Biochemist: Which surface of the target, an ABM domain-containing protein from Nocardia, does this antibody Fv cover?

Target: MSTLTLNVRFAAKPGREAELREVLQEMIEPTLAEHGCLGYELYLHPTDPSRVVLLEEWVDADALAAHFETPHLKQCAAALDDILVEPFQLRRFTEI

Starting Fv: VH: QVQLQESGPGLVKPSQTLSLTCTVSGYSDPSLFAVNWIRQHPGKGLEWIGYIISERNTNYNPSLKSRVTISRDTSKNQFSLKLSSVTAADTAVYYCARLFIIEEYWGQGTLVTVSS VL: DVVMTQSPLSLPVTLGQPASISCRSSQSLLMSRGYNFLEWFQQRPGQSPRLLIYGASKLKSGVPDRFSGSGSGTDFTLKISRVEAEDVGVYYCYQDLQLPYTFGQGTKLEIK

In silico complex, binder last:
Amino acid sequence: MSTLTLNVRFAAKPGREAELREVLQEMIEPTLAEHGCLGYELYLHPTDPSRVVLLEEWVDADALAAHFETPHLKQCAAALDDILVEPFQLRRFTEI
Amino acid sequence: QVQLQESGPGLVKPSQTLSLTCTVSGYSDPSLFAVNWIRQHPGKGLEWIGYIISERNTNYNPSLKSRVTISRDTSKNQFSLKLSSVTAADTAVYYCARLFIIEEYWGQGTLVTVSS
Amino acid sequence: DVVMTQSPLSLPVTLGQPASISCRSSQSLLMSRGYNFLEWFQQRPGQSPRLLIYGASKLKSGVPDRFSGSGSGTDFTLKISRVEAEDVGVYYCYQDLQLPYTFGQGTKLEIK
Repeated sequence: MSTLTLNVRFAAKPGREAELREVLQEMIEPTLAEHGCLGYELYLHPTDPSRVVLLEEWVDADALAAHFETPHLKQCAAALDDILVEPFQLRRFTEI
Repeated sequence: QVQLQESGPGLVKPSQTLSLTCTVSGYSDPSLFAVNWIRQHPGKGLEWIGYIISERNTNYNPSLKSRVTISRDTSKNQFSLKLSSVTAADTAVYYCARLFIIEEYWGQGTLVTVSS
Repeated sequence: DVVMTQSPLSLPVTLGQPASISCRSSQSLLMSRGYNFLEWFQQRPGQSPRLLIYGASKLKSGVPDRFSGSGSGTDFTLKISRVEAEDVGVYYCYQDLQLPYTFGQGTKLEIK
């Protein structure tokens, strides 16, 4: 089994930038408590407040799949449907 | 264009094992794809049977837990439902479904009749 | 188990008139950000169920805006402002907060 690294990009609608950051910040503590979460870090664009990136690390695909069934992720996904200008972009990387 | 398709025998004898397959197509990363099994008795409502997230992560309705097994073969994008020791009470339309907030897909359903 | 109780179970409606369906859960479906883990599904005769409303009140893309959902916590309502012939079918509320996930009994909507 190999670890998974995710880069997830988010773009807020005009006027929803602070809300996007708040919603994603609230994900950090409960996600780090999940079995198999190795890292979950939020990064802000230095000059464009609408753009936010999550860098995630998971022990394997099973841990990531379980993350998608948690109530905290489901609640976040529903909130993002109203906040994002477009669907978030998730890129998965595996070790060579 | 995600599609789910149930398949399996439409007639099962009492005391035997009901066995169904759900084939998923059109999804780019099926490894993140949790699948639910749901059934509907004739003229009655829907009953959640269980789901599978991964080979090691399943959850079953306690009413069926002693008789049900859900498994997956990610190499074939296939999920299976096995329900042992069936009786006439297990006659129903069986659905597989992806149910994740707005991302919602159902198979067409397959009728399984339990009869001697 | 979270018990989902729908009322009425049978709902005959005149075309063009409003319809209202109630769903009550035995436990709160509300989470910290005000999200309710309550969905409404429609099942037309001979078809698979389809999602109408998620989060108690959010209309799924492609669903006519004559459908609306309201409520929070344990009491929820689905409304159709003007019933059309294509609305005939069975309506289910569904919760996916606590395992096992559960449906209401269904409400059969018919044109009288």

Structural biologist: Mostly the helical stretch from D62 to D82, plus E26 and the strand residue R92. The structures and outcomes here are model predictions, so experiments could disagree. Numbering is sequential along each chain, and residues without a heavy-chain or light-chain label are the target's.

Biochemist: The first trial combines heavy-chain N57F, where asparagine grazes A66, with light-chain Y54K and L97Y, where tyrosine hydrogen-bonds to D81 and leucine rests on P71. Does that loosen the hold?

Structural biologist: Yes, the predicted hold is reduced. Phenylalanine meets D62 and A66, and the new tyrosine keeps P71, but lysine finds no steady partner. Losing the D81 bond may be the cost.

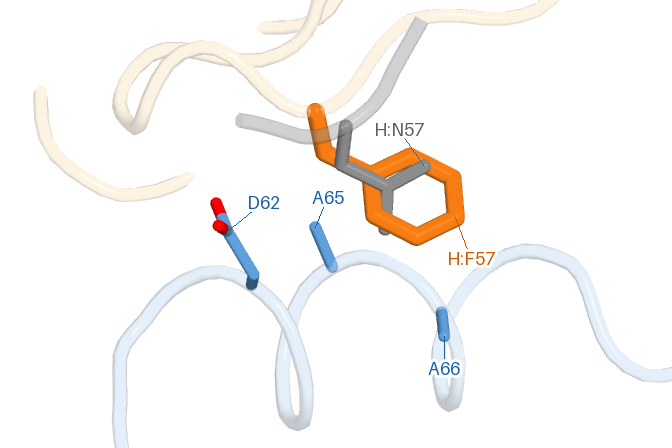
Heavy-chain N57F near D62, A65 and A66, with the old side chain gray, the new one orange and target residues blue. These views use one predicted model apiece and draw its polar contacts as dashes; the discussion ignores those that don't recur across predictions.

Biochemist: Heavy-chain Y51 brushes E69, light-chain Y35 lies against Q75 and A78, and light-chain D96 salt-bridges K74. Should Y51K, Y35S and D96W go into affinity maturation?

Structural biologist: No, they are predicted to undermine binding. Lysine pairs with E69, but serine hardly reaches the helix, and tryptophan contacts K74 without balancing its charge. Those losses probably outweigh the gain.

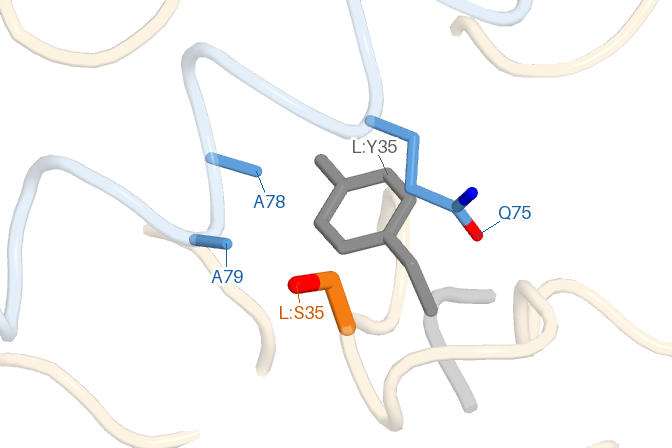
Light-chain Y35S beside Q75, A78 and A79.

Biochemist: Heavy-chain I53 covers A65, A66 and E69, and heavy-chain I101 touches K74 and A78. Do I53D and I101L reduce affinity?

Structural biologist: Yes, predicted affinity drops sharply, and no reliable pose emerges. Aspartate beside E69 could be repelled, though that is only an inference.

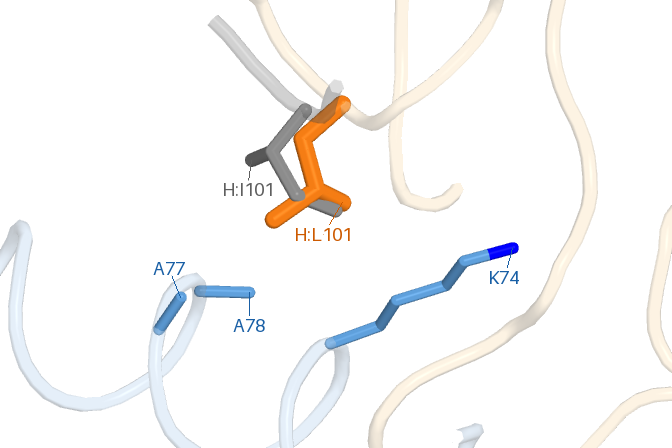
Heavy-chain I101L with K74, A77 and A78.

Biochemist: Light-chain Y35W replaces the ring on Q75 and A78, and light-chain Y101L replaces a hydrogen bond donor or acceptor at K74. Stronger or weaker than the incumbent, still our starting design?

Structural biologist: Much weaker, by prediction. Tryptophan keeps both neighbors, while leucine has no lasting contact. The lost polar contact or the bulkier ring could be responsible.

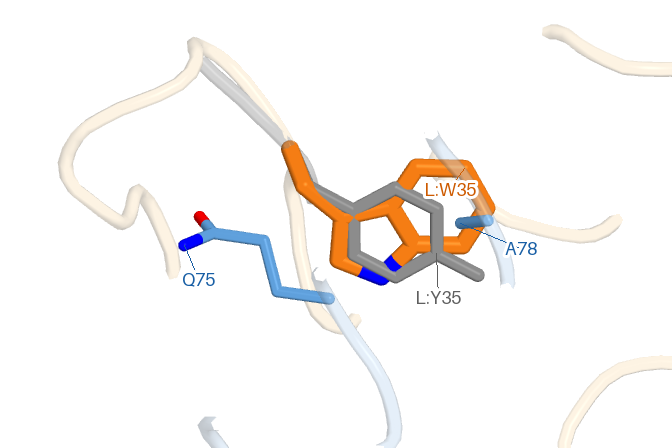
Light-chain Y35W against Q75 and A78.

Biochemist: Heavy-chain L32 sits against L64, A65 and R92, and heavy-chain I53 against A65, A66 and E69. Do L32I and I53L weaken the grip?

Structural biologist: No, the modelled grip is about the same, so the incumbent stays. Isoleucine only skims A61, A65 and R92, while leucine keeps A66 and E69. This patch seems to tolerate hydrophobic reshaping.

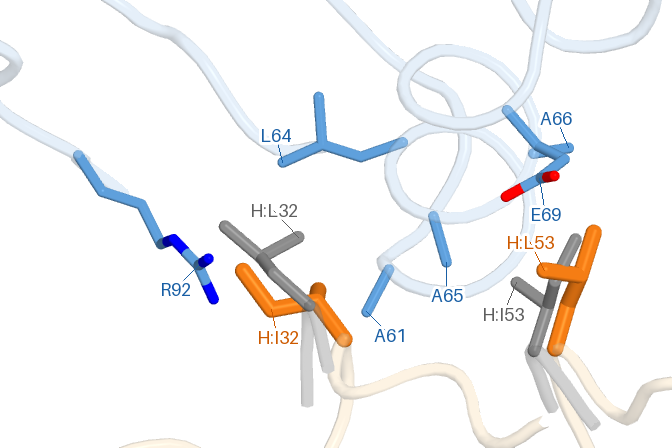
Heavy-chain L32I and I53L around L64, A65, A66, E69 and R92.

Biochemist: Light-chain R33 touches V23, salt-bridges E26 and makes a backbone hydrogen bond with Q75. Should R33K go forward?

Structural biologist: It is optional, as predicted binding barely changes, and the incumbent keeps arginine. Lysine loses V23 and the hydrogen bond but retains the E26 bridge, suggesting the charge matters more.

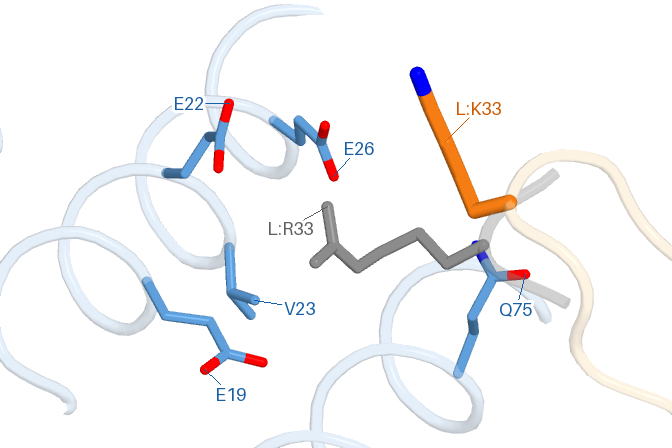
Light-chain R33K near V23, E26 and Q75.

Biochemist: Next, light-chain R33V replaces that E26 partner, and light-chain F37Y alters the ring against P71, K74 and Q75. Does affinity fall?

Structural biologist: Yes, steeply in the prediction, with no trustworthy pose. Valine cannot pair with E26, but the added hydroxyl might also fit poorly.

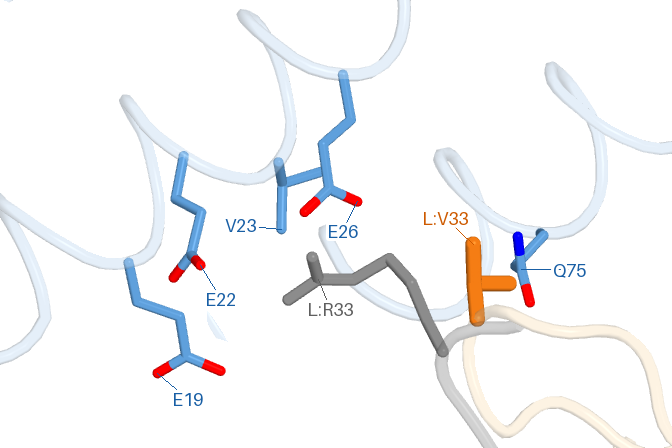
Light-chain R33V overlaid on the earlier pose near V23, E26 and Q75.

Biochemist: Heavy-chain L99 has no steady contact, and light-chain Y101 hydrogen-bonds to K74. With L99S and Y101R, is the binder stronger or weaker?

Structural biologist: Predicted stronger, so this becomes the incumbent. Serine hydrogen-bonds to E69, and heavy-chain I101 shifts onto F68 and L73, adding a backbone bond to F68. These gains may offset placing arginine near the positive K74.

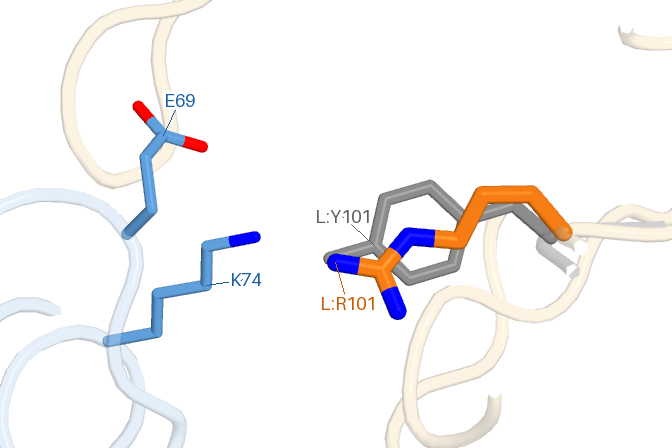
Light-chain Y101R with E69 and K74.

Biochemist: Heavy-chain S99G alters that E69 partner, and heavy-chain I101L changes the residue now on F68 and L73. Is the hold reduced?

Structural biologist: Yes, the computed hold is weaker. Leucine extends to A77 and F88, but the backbone bond to F68 and serine's bond to E69 disappear. Glycine may also make the loop too flexible.

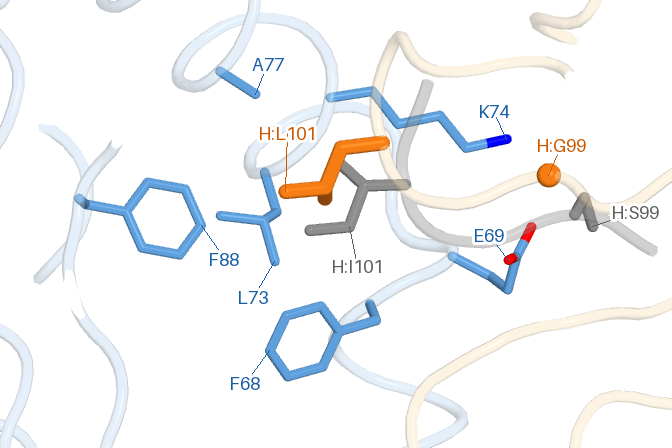
Heavy-chain S99G and I101L among F68, E69, L73, A77 and F88.

Biochemist: Heavy-chain F100 rests on F68, and heavy-chain I101 on F68 and L73. Should F100Y with I101L go into maturation?

Structural biologist: Yes, they are predicted to boost binding, and both carry forward. Tyrosine keeps F68, leucine again reaches A77 and F88, and heavy-chain R56 gains a bridge to D62. Broader hydrophobic packing may help, though neither swap is tested alone. The heavy-chain S99 bond to E69 vanishes here too, so it appears dispensable.

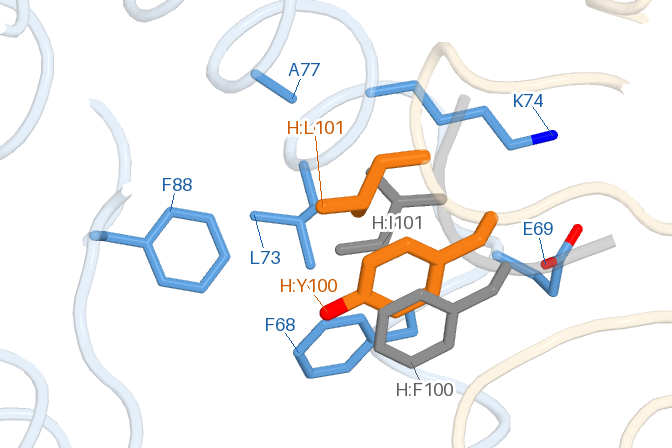
Heavy-chain F100Y and I101L near F68, L73, A77 and F88.

Biochemist: Heavy-chain S54 hydrogen-bonds to D62, heavy-chain E55 has no steady partner, and light-chain S32 grazes Q75. Do S54P, E55M and S32F lower affinity?

Structural biologist: Yes, expected affinity is far lower. Methionine reaches A61 and D62, but proline and phenylalanine make only glancing contacts. D62 loses both the serine bond and the heavy-chain R56 bridge, perhaps because proline distorts the loop.

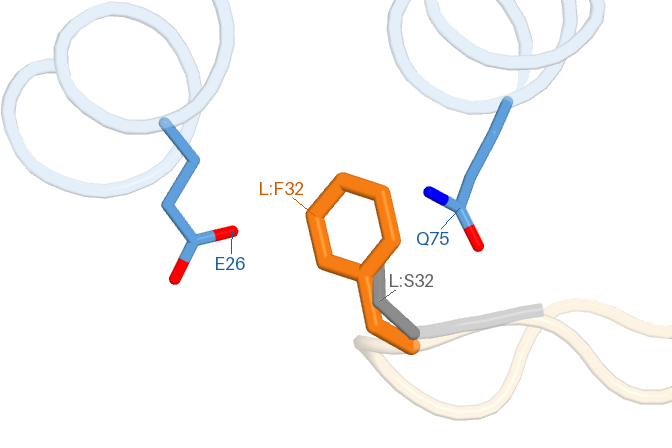
Light-chain S32F beside E26 and Q75.

Biochemist: Heavy-chain D29 salt-bridges R92, while light-chain K58 bridges D82 and touches A78. Is the D29L, K58W variant stronger or weaker?

Structural biologist: Weaker, as modelled. Leucine loses touch with the target, tryptophan keeps only A78, and heavy-chain S31 lets go of R92. These charged edges probably favor oppositely charged partners.

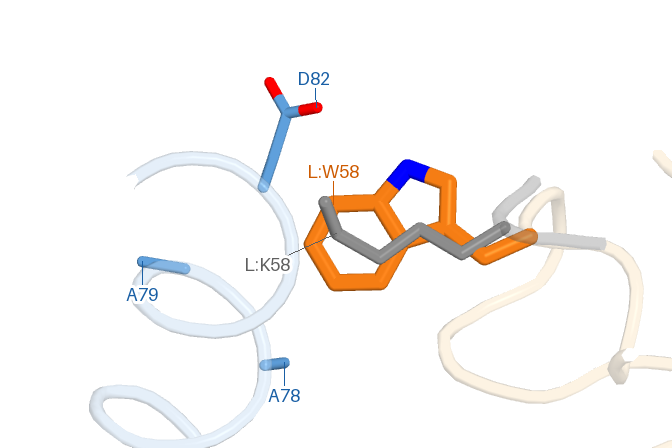
Light-chain K58W near A78, A79 and D82.

Biochemist: Light-chain M31 nestles against P71, H72 and Q75. Does M31F loosen the hold?

Structural biologist: No, the predicted hold becomes firmer, giving a new incumbent. Phenylalanine keeps those neighbors, and light-chain Y35 gains a backbone hydrogen bond with Q75. This swap comes alone, so it earns the credit; a rigid ring plausibly fits against proline and histidine better.

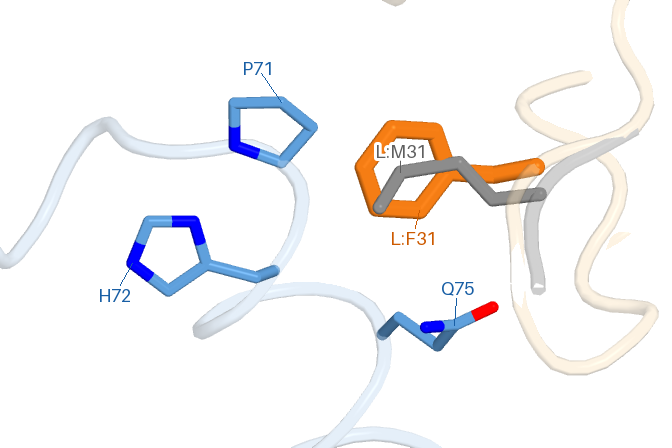
Light-chain M31F against P71, H72 and Q75.

Biochemist: Should light-chain F31S and Y35Q go forward, replacing the rings on P71, H72 and Q75 and on Q75 and A78?

Structural biologist: No, they are predicted to undermine binding badly, leaving no dependable pose. Smaller polar side chains presumably cannot cover the helix as the rings do.

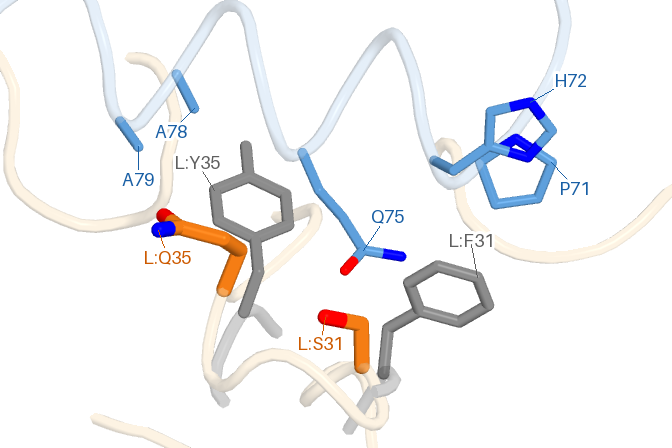
Light-chain F31S and Y35Q near P71, H72, Q75 and A78.

Biochemist: Heavy-chain I102 touches A77, A78 and D81, while heavy-chain E104 and light-chain K60 have no steady contacts. Do I102V, E104R and K60A reduce affinity?

Structural biologist: No, predicted affinity increases, and all three are kept. Valine settles on K74, arginine lies near that same positive charge, and alanine stays out of contact. The contacts don't explain the gain.

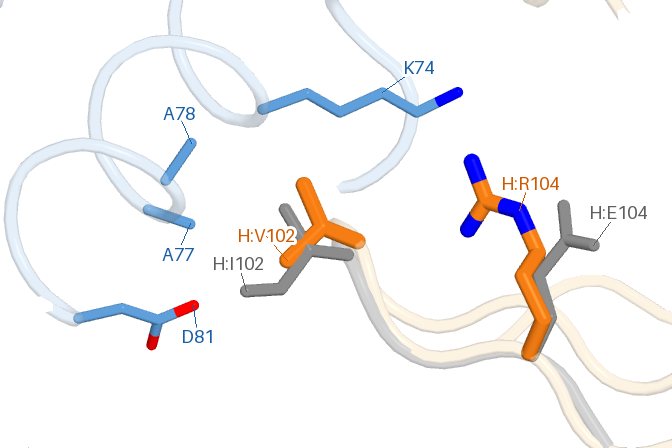
Heavy-chain I102V and E104R with K74, A77, A78 and D81.

Biochemist: Which design is best overall?

Structural biologist: That last one, predicted to bind far better than the start, with a confidently modelled interface. It carries heavy-chain L99S, F100Y, I101L, I102V and E104R, and light-chain M31F, K60A and Y101R.

Final Fv: VH: QVQLQESGPGLVKPSQTLSLTCTVSGYSDPSLFAVNWIRQHPGKGLEWIGYIISERNTNYNPSLKSRVTISRDTSKNQFSLKLSSVTAADTAVYYCARSYLVERYWGQGTLVTVSS VL: DVVMTQSPLSLPVTLGQPASISCRSSQSLLFSRGYNFLEWFQQRPGQSPRLLIYGASKLASGVPDRFSGSGSGTDFTLKISRVEAEDVGVYYCYQDLQLPRTFGQGTKLEIK

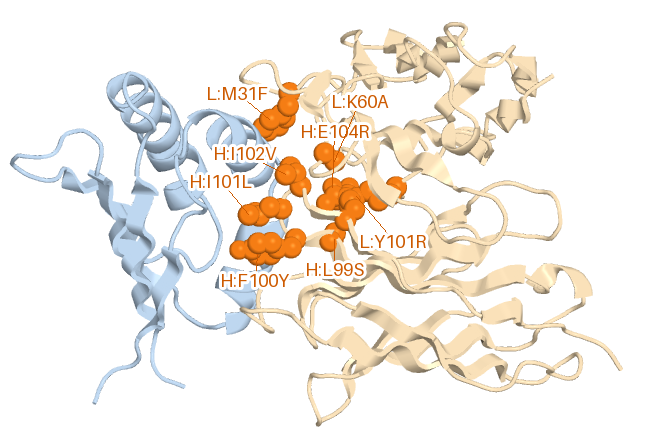
The final complex, with the target pale blue, the binder pale orange and the changed side chains as orange spheres.

Biochemist: What does this target want from a binder?

Structural biologist: The predictions favor a hydrophobic center: heavy-chain Y100 on F68, heavy-chain L101 across F68, L73, A77 and F88, and aromatic rings at light-chain 31, 35 and 37 along P71 to A78. Heavy-chain 32 and 53 accept leucine or isoleucine.

Around that center they favor complementary charges: heavy-chain D29 with R92, heavy-chain R56 with D60 and D62, light-chain arginine or lysine at 33 with E26, light-chain K58 with D82, light-chain D96 with K74, and light-chain R101, which bridges E69 in the final model. Heavy-chain S54 and light-chain Y54 add hydrogen bonds to D62 and D81.

They disfavor replacing those polar partners with hydrophobic residues, shrinking the light-chain rings, and putting aspartate, proline or glycine at heavy-chain 53, 54 or 99, respectively. Those warnings come from combined swaps, so the blame for any single one remains uncertain.